# A nanobody against a C2H2-type domain-containing protein

The target is a C2H2-type domain-containing protein from the Terrabacteria group, or possibly one domain of it. Its site is a helical face flanked by two loop regions, and the binder is a nanobody (VHH). All structures and binding effects here are computed, and only experiments could confirm them.

Target sequence: MCEHCRNIQTWRKFDALKDYLACIAYIQQLAEQGEFELMAEESTCSLEKVKTEDGWADEITAHTVRCKHCGQIFTCVINTWRGSGHFKKGKG

Starting nanobody: QWQLVESGGGLVQAGGSLRLSCTASGFTSDILLTGWYRQTAGNEREWVANILINGPPYYADSVKGRFTISRDNAKNTVYLQMNSLKPEDTAVYYCATTAVKDFAQYTVEFYWGQGTPVTVSS

The two are predicted to dock like this:
Amino acid sequence: MCEHCRNIQTWRKFDALKDYLACIAYIQQLAEQGEFELMAEESTCSLEKVKTEDGWADEITAHTVRCKHCGQIFTCVINTWRGSGHFKKGKG
Amino acid sequence: QWQLVESGGGLVQAGGSLRLSCTASGFTSDILLTGWYRQTAGNEREWVANILINGPPYYADSVKGRFTISRDNAKNTVYLQMNSLKPEDTAVYYCATTAVKDFAQYTVEFYWGQGTPVTVSS
């Protein structure tokens, strides 16, 4: 586990929609840094397509990123029906 | 029309200090995150630090303990205090901000400043 991963911002619990949006923004900046990659095959949808014109596409949305240096996985999860979620080390 | 304006760059001797500012104006929606990046000629941009609207700051290992990012919400400004500067800190420093694009679609959008050059002489 690398020092960069040890200091990653996590969210134990999203208190509001704005926390999820901040997490999306953070994940996009992590990918922009070049030290992390967004794992499309390990994610339920792209960051731009979490909601369709008819509403939420899925009950559970997950976005998975991986550190390019040590392989550590972090996952952003939101339950769209209950409005709950997190961003934590590990899968899911 | 939105603007991100960096300022505070310049020439400084090794061991010295500079404070960069990134002031946001004209955004119609909430700013979620502001970060600093730097770029030297011929290289990709390197992340330096970021700060969330309601979270702690985070730093790249190369600047931890020397640089401090902070926010003044009244001025809509994010600062990067750079202490103990080294010649390898020489770069053009960019601020980047992420704001809500569409609350109904849960989308965000990146915005980049024009850059402020920093030169650290030995």
């Amino acid at each position: 586990m690398c020092e960069h991963c040890r200091n990653i911002q996590t969210w134990r619990k999203f208190d509001a929609l704005k926390d999820y949006l901040a997490c999306i923004a953070y994940i996009q900046q992590l990918a922009e840094q070049g030290e992390f990659e967004l794992m499309a095959e390990e994610s339920t949808c792209s960051l731009e397509k979490v909601k369709t014109e008819d509403g939420w596409a899925d009950e559970i949305t997950a976005h998975t990123v991986r550190c390019k240096h040590c392989g550590q996985i972090f996952t952003c999860v939101i339950n769209t029906w209950r409005g709950s979620g997190h961003f934590k080390k590990g899968k899911g | 029309q939105w603007q991100l304006v960096e300022s505070g760059g310049g020439l400084v001797q090794a061991g010295g200090s500079l404070r960069l500012s990134c002031t946001a104006s004209g955004f119609t929606s909430d700013i979620l995150l502001t970060g600093w990046y730097r770029q030297t000629a011929g290289n990709e941009r390197e992340w330096v630090a970021n700060i969330l609207i309601n979270g702690p700051p985070y730093y790249a290992d190369s600047v931890k303990g020397r640089f401090t990012i902070s926010r003044d919400n009244a001025k809509n400004t994010v600062y990067l205090q750079m202490n103990s500067l080294k010649p390898e800190d020489t770069a053009v420093y960019y601020c980047a901000t992420t704001a809500v694009k569409d609350f109904a679609q849960y989308t965000v959008e990146f915005y980049w400043g024009q850059g402020t050059p920093v030169t650290v002489s030995s």

Residues are numbered sequentially along each chain, without an antibody numbering scheme. Of the nanobody's three variable loops, CDR1 starts against the target helix, CDR2 reaches the target's N-terminal loop, and CDR3 spans the helix and the loop around target Lys51. Each trial makes one or two substitutions in the template, meaning the best design so far, and is compared with it.

## The middle of the helix

What does p.Thr98Arg do in CDR3? It is predicted to impair binding. The threonine rests against target Ala25, whereas the arginine variant cannot be placed reliably on the target. A long, charged side chain may be hard to accommodate this close to the helix.

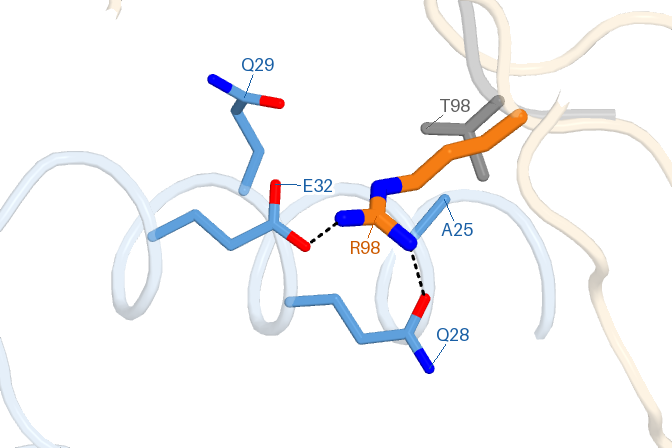
Substitution p.Thr98Arg, with the old side chain in gray, the new one in orange, and target Ala25, Gln28, Gln29 and Glu32 in blue. Here and below, any dashes link polar atoms that lie close in one sampled model; the description keeps to bonds found in a majority of the models.

How does p.Leu33Tyr fare in CDR1? It underperforms in silico. Leucine lies against target Ala25, Tyr26 and Gln29. No dependable arrangement emerges with tyrosine, so a poor fit for its longer, rigid ring is only an inference.

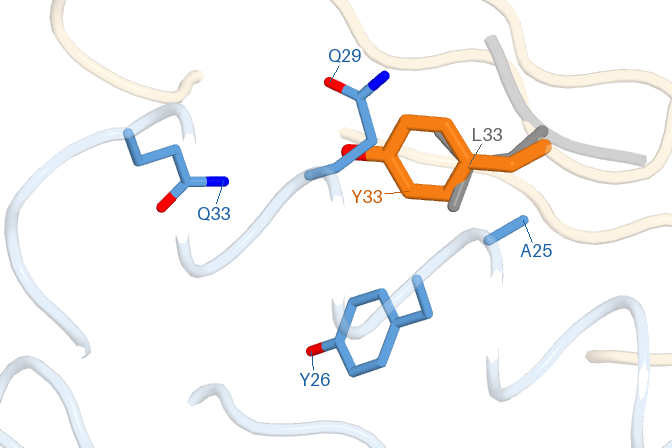
Substitution p.Leu33Tyr beside target Ala25, Tyr26, Gln29 and Gln33.

## The CDR3 contact patch and CDR2

What follows from p.Tyr106Leu in CDR3? The modelled interface improves, and this variant becomes the template. Leucine keeps tyrosine's contacts with target Leu17, Tyr20 and Trp56 and adds Leu21, Val50 and Lys51, suggesting that it settles well into this largely hydrophobic patch. Binder Thr107, Val108 and Phe110 gain contacts with target Glu48, Ile24 and Glu32, respectively, while binder Val100 leaves target Leu21.

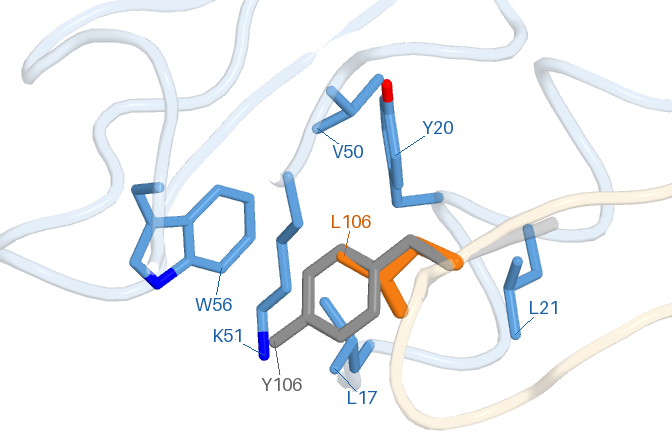
Substitution p.Tyr106Leu among target Leu17, Tyr20, Leu21, Val50, Lys51 and Trp56.

Does p.Phe110Asn in CDR3 make a difference? The prediction is essentially unchanged, and the template keeps phenylalanine. Its ring lies against target Gln29 and Glu32, while asparagine only grazes Gln28 and Glu32. Some contacts shift elsewhere, but the ring appears dispensable on this polar stretch.

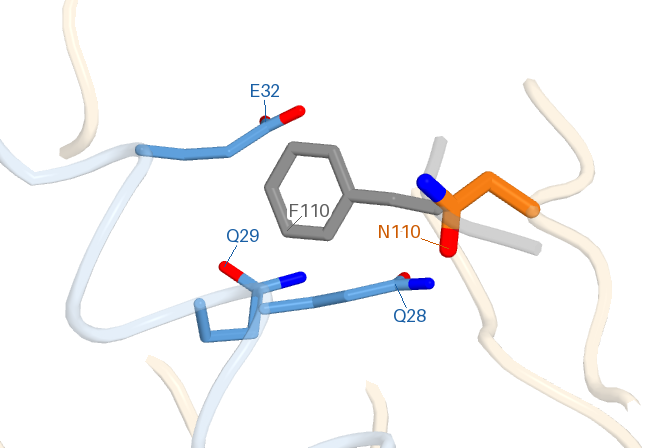
Substitution p.Phe110Asn near target Gln28, Gln29 and Glu32.

What about p.Asn54Tyr/p.Val108Thr, in CDR2 and CDR3? The pair is expected to hurt. Binder Asn54 has no consistent partner, Val108 touches target Ile24, and the variant's placement is uncertain. Threonine may put a hydroxyl where a methyl fits better, but its effect cannot be separated from the tyrosine's.

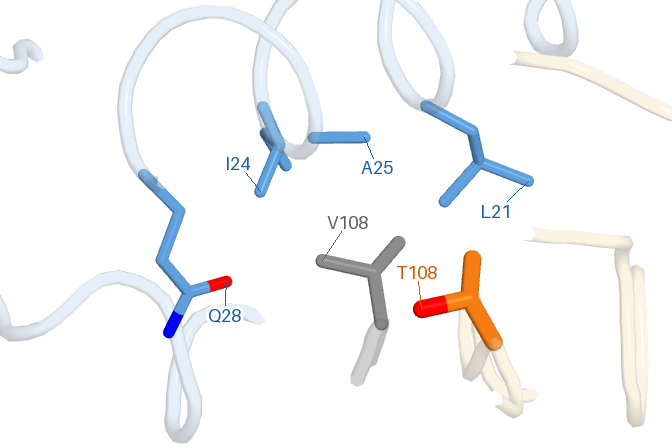
Substitution p.Val108Thr with target Leu21, Ile24, Ala25 and Gln28.

How does p.Tyr58Asn/p.Leu106Phe compare? It performs about equally in silico and is not kept. In CDR2, tyrosine's packing against target Asn7, Ile8 and Gln9 gives way to a hydrogen bond with Gln9. In CDR3, phenylalanine retains leucine's partners and adds target Ile24. The substitutions could both be neutral or could offset each other.

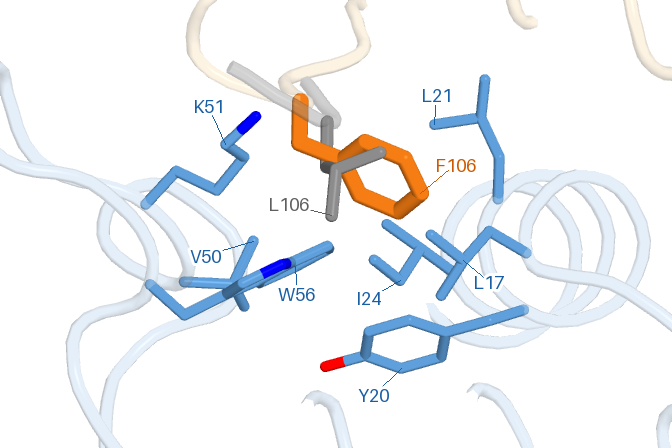
Substitution p.Leu106Phe amid target Leu17, Tyr20, Leu21, Ile24 and Trp56.

## Along the helical face

What happens with p.Leu32Trp in CDR1? The modelled interface deteriorates sharply. Leucine fits against target Leu21, Ala22 and Ala25, where the small alanines probably allow a close approach. Tryptophan yields no trustworthy complex, perhaps because its double ring needs too much room.

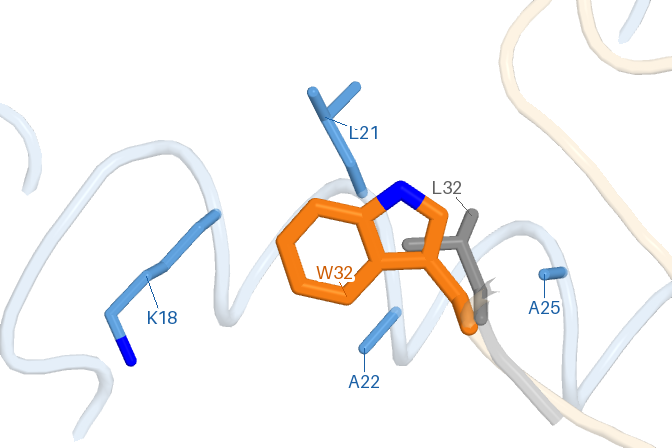
Substitution p.Leu32Trp beside target Lys18, Leu21, Ala22 and Ala25.

And p.Leu32Phe/p.Tyr59His, in CDR1 and CDR2? This pair underperforms in silico by a wide margin, leaving its new contacts uncertain. Binder Tyr59 has no steady target contact in the template, while Leu32 meets the helix. Another poorly fitting ring at position 32 is plausible, although histidine may contribute.

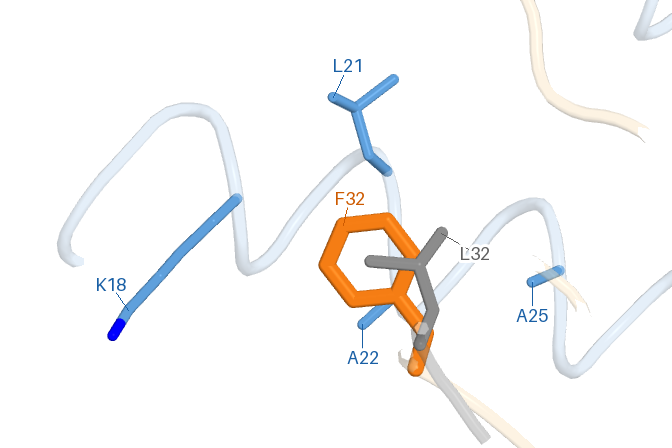
Substitution p.Leu32Phe with target Lys18, Leu21, Ala22 and Ala25.

What is the effect of p.Glu109Tyr in CDR3? It is predicted to impair binding severely. Glutamate only brushes target Gln28, and the tyrosine variant has no reliable placement. The contacts do not explain so large a loss.

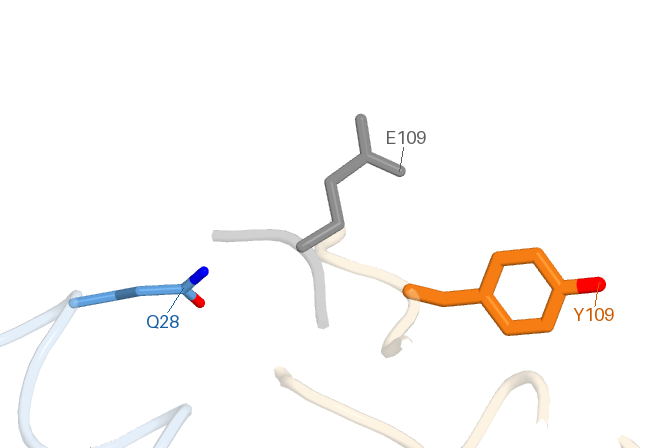
Substitution p.Glu109Tyr near target Gln28.

How does the CDR3 pair p.Thr97Lys/p.Glu109Ser fare? The modelled interface deteriorates, and the new geometry is unresolved. Binder Thr97 makes no lasting target contact, and Glu109 hardly reaches target Gln28. Either might help shape CDR3, but the pair does not show which matters.

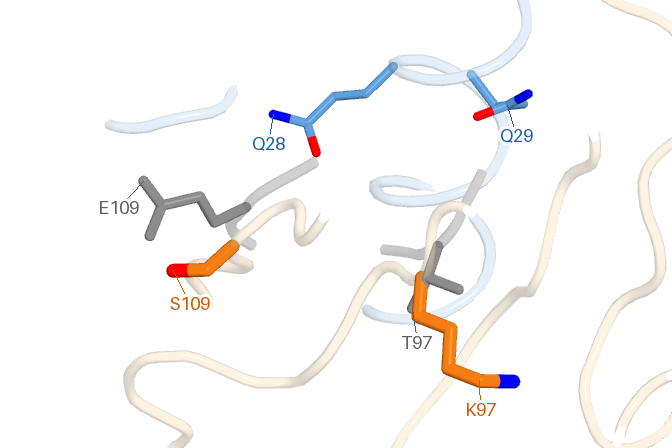
Substitutions p.Thr97Lys/p.Glu109Ser with target Gln28 and Gln29.

What does p.Thr98Ser change in CDR3? Predicted binding stays about level, and threonine is retained. In the current template it touches target Ala25 and hydrogen-bonds to Gln29, whereas serine merely skims Ala25. New contacts from binder Tyr37 to target Gln29 and binder Val108 to target Ala25 may compensate.

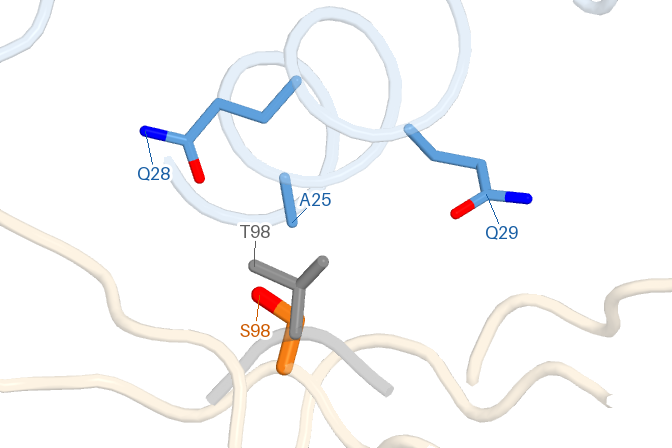
Substitution p.Thr98Ser beside target Ala25, Gln28 and Gln29.

Where does p.Val108Met in CDR3 lead? It is expected to hurt. Valine sits against target Ile24, while methionine's contacts cannot be assigned with confidence. Since both are hydrophobic, valine's compact, branched shape may be what counts.

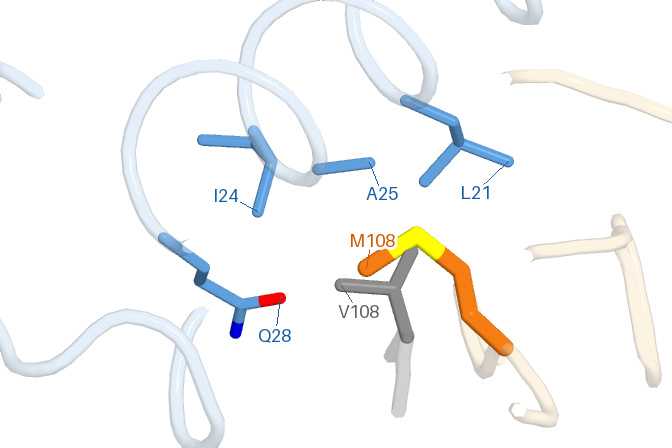
Substitution p.Val108Met near target Leu21, Ile24, Ala25 and Gln28.

What comes of p.Leu33Glu in CDR1? The variant greatly underperforms in silico. The template's leucine leans on target Tyr26 and Gln29, and glutamate gives no convincing bound arrangement. Partly burying a charge without an opposite charge to pair with is a likely cost.

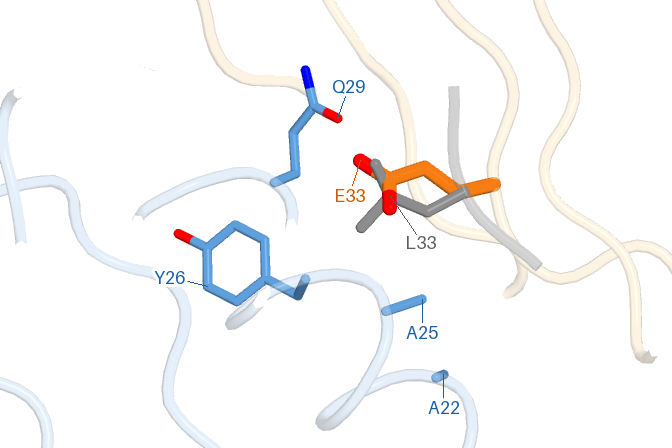
Substitution p.Leu33Glu with target Ala22, Ala25, Tyr26 and Gln29.

What about p.Leu32Asp/p.Phe110Pro, in CDR1 and CDR3? Together they are predicted to impair binding heavily. The old side chains cover target Leu21, Ala22 and Ala25, and target Gln29 and Glu32, respectively; where the new ones sit is unclear. Aspartate brings charge to a nonpolar patch and proline restricts the backbone, so either could be responsible.

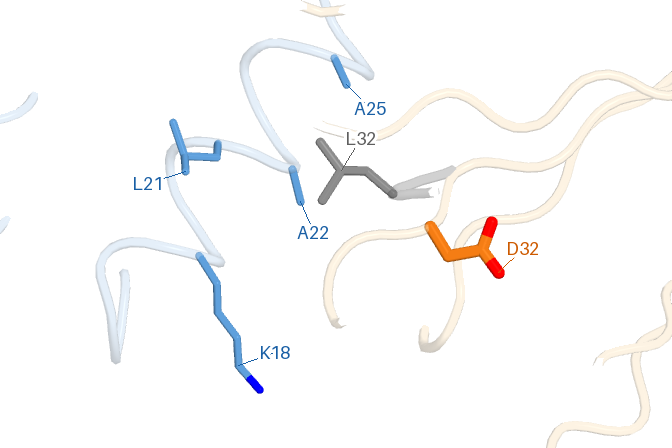
Substitution p.Leu32Asp near target Lys18, Leu21, Ala22 and Ala25.

## The flanking loops and the helix between them

How does the design respond to p.Leu52Pro in CDR2? Its modelled interface deteriorates markedly. Leucine nestles against target Gln9 and Trp11, and the proline variant finds no well-defined position. Proline probably offers less surface to the tryptophan and may also distort CDR2.

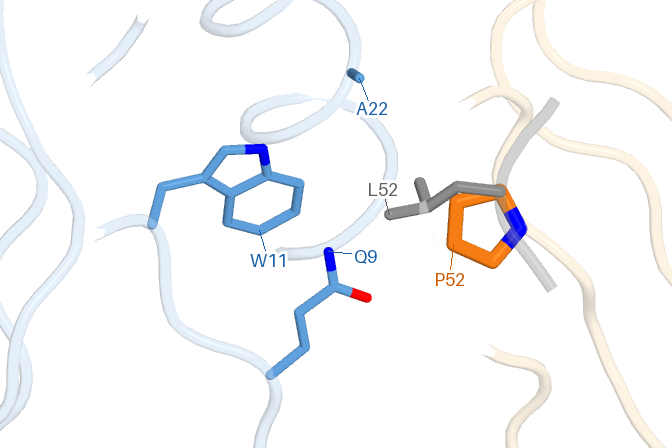
Substitution p.Leu52Pro beside target Gln9, Trp11 and Ala22.

What does p.Tyr58Asn/p.Gln105Tyr do across CDR2 and CDR3? It is predicted to improve binding, and both substitutions enter the template. Binder Asn58 replaces tyrosine's packing with a hydrogen bond to the backbone of target Asn7. Binder Tyr105 lies against target Thr52 and Glu53, where glutamine only grazes Lys51 and Thr52. Binder Asp61 and Lys64 also gain hydrogen bonds to target Asn7, while binder Ala104 loses its backbone bond to target Lys51. A closer fit at either loop could explain the gain, so neither substitution takes the credit alone.

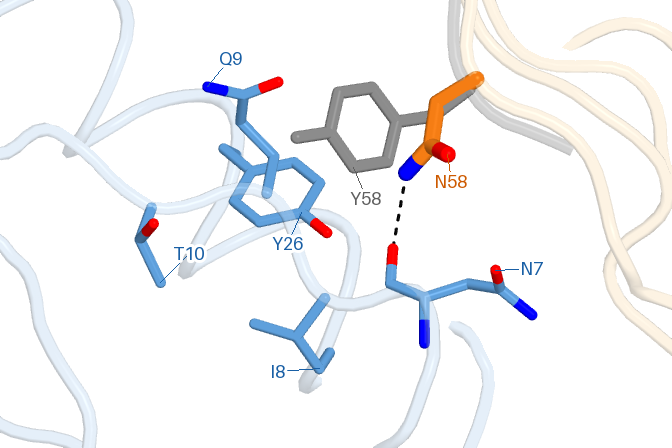
Substitution p.Tyr58Asn with target Asn7, Ile8, Gln9, Thr10 and Tyr26.

What happens when p.Leu106Tyr returns the starting residue to this CDR3 position? The variant outperforms the template in silico and replaces it. Tyrosine keeps target Leu17, Leu21 and Trp56 but gives up Tyr20, Val50 and Lys51. Binder Tyr105 now reaches target Lys51 and binder Val108 reaches target Gln28, while binder Leu33 loses target Ala25. Because leucine is favored in the starting design, the preference seems to depend on the surrounding residues, perhaps the adjacent Tyr105.

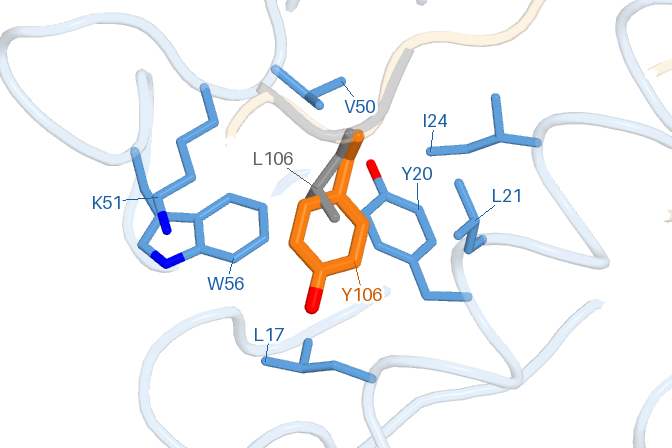
Substitution p.Leu106Tyr among target Leu17, Tyr20, Leu21, Lys51 and Trp56.

How does p.Thr98Arg in CDR3 behave in this template? It is expected to hurt considerably. Arginine still touches target Ala25, but hydrogen-bonds to Gln28 instead of Gln29. In the binder's framework, Tyr37 loses its packing against target Gln29 and Gln33, and binder Trp47 leaves target Asn7. CDR1 gains contacts, including a salt bridge from binder Asp30 to target Lys18, which suggests that the long side chain tilts the nanobody at the framework's expense.

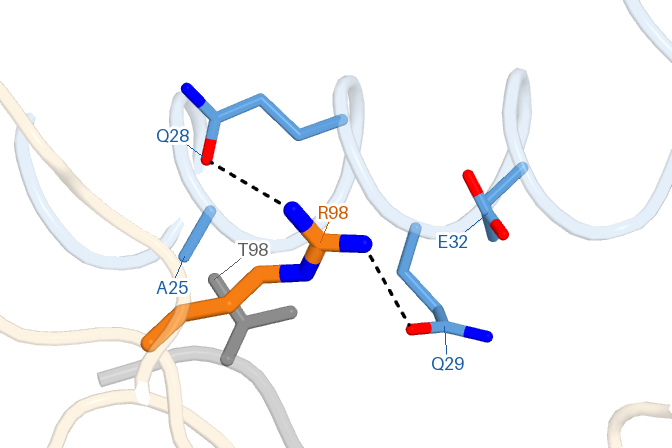
Substitution p.Thr98Arg near target Ala25, Gln28, Gln29 and Glu32.

What results from p.Asn58Glu in CDR2? It underperforms in silico and is not kept. Glutamate touches and hydrogen-bonds to target Tyr26, abandoning asparagine's hold on target Asn7. CDR1 again gains contacts, but binder Tyr37 and Trp47 lose packing against target Gln29 and Asn7, and binder Asp61 loses a salt bridge to target Arg6. Loosening the N-terminal loop contacts may cost more than the new bond returns.

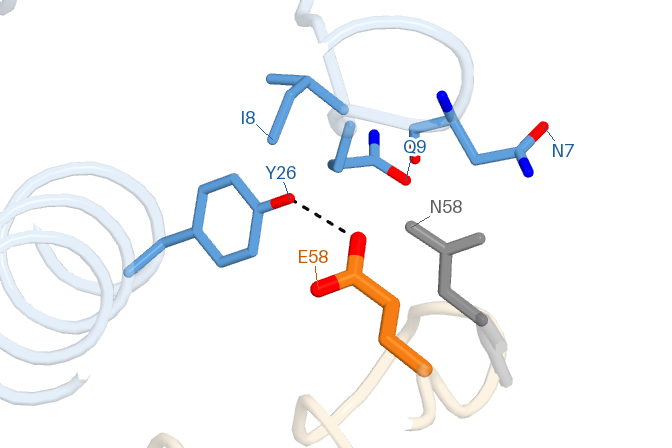
Substitution p.Asn58Glu beside target Asn7, Ile8, Gln9 and Tyr26.

## The whole interface

The best design differs from the start by p.Tyr58Asn/p.Gln105Tyr, with position 106 back to tyrosine. It far outperforms the start in silico, and its interface is predicted with moderate confidence.

Final nanobody: QWQLVESGGGLVQAGGSLRLSCTASGFTSDILLTGWYRQTAGNEREWVANILINGPPNYADSVKGRFTISRDNAKNTVYLQMNSLKPEDTAVYYCATTAVKDFAYYTVEFYWGQGTPVTVSS

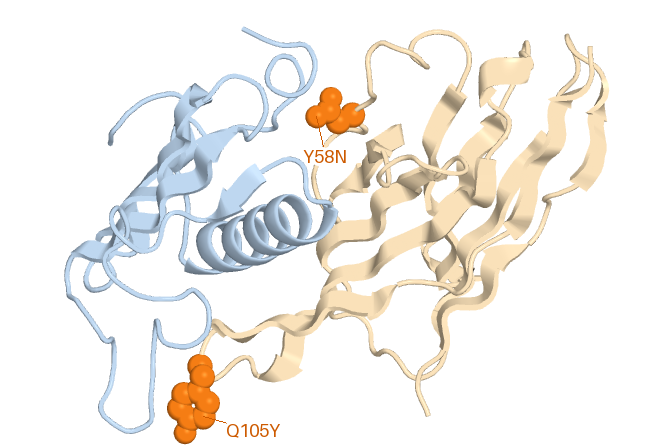
The final complex, with the target in pale blue, the binder in pale orange and the side chains from p.Tyr58Asn/p.Gln105Tyr as orange spheres.

What does this target want from a binder? Along the helix, the predictions favor compact, uncharged side chains: binder Leu32 against target Leu21 and Ala25, binder Leu33 against target Tyr26 and Gln29, binder Val108 against target Ile24, and threonine or serine at binder position 98.

At the target's N-terminal loop, they favor binder Leu52 beside target Trp11, with hydrogen bonds from binder Asn58, Asp61 and Lys64 to target Asn7. The predicted gain with Asn58 comes in combination with binder Tyr105, whose ring covers target Lys51 to Glu53. Binder position 106 suits a large side chain with a hydrophobic surface for target Leu17, Leu21 and Trp56, and the better choice between leucine and tyrosine depends on the rest of the design.

The predictions argue against aromatic or acidic residues at binder positions 32 and 33, proline at 52, glutamate at 58, arginine at 98 and methionine at 108. They also favor keeping binder Glu109 despite its minimal contact, whereas Phe110 can give way to asparagine with little predicted effect.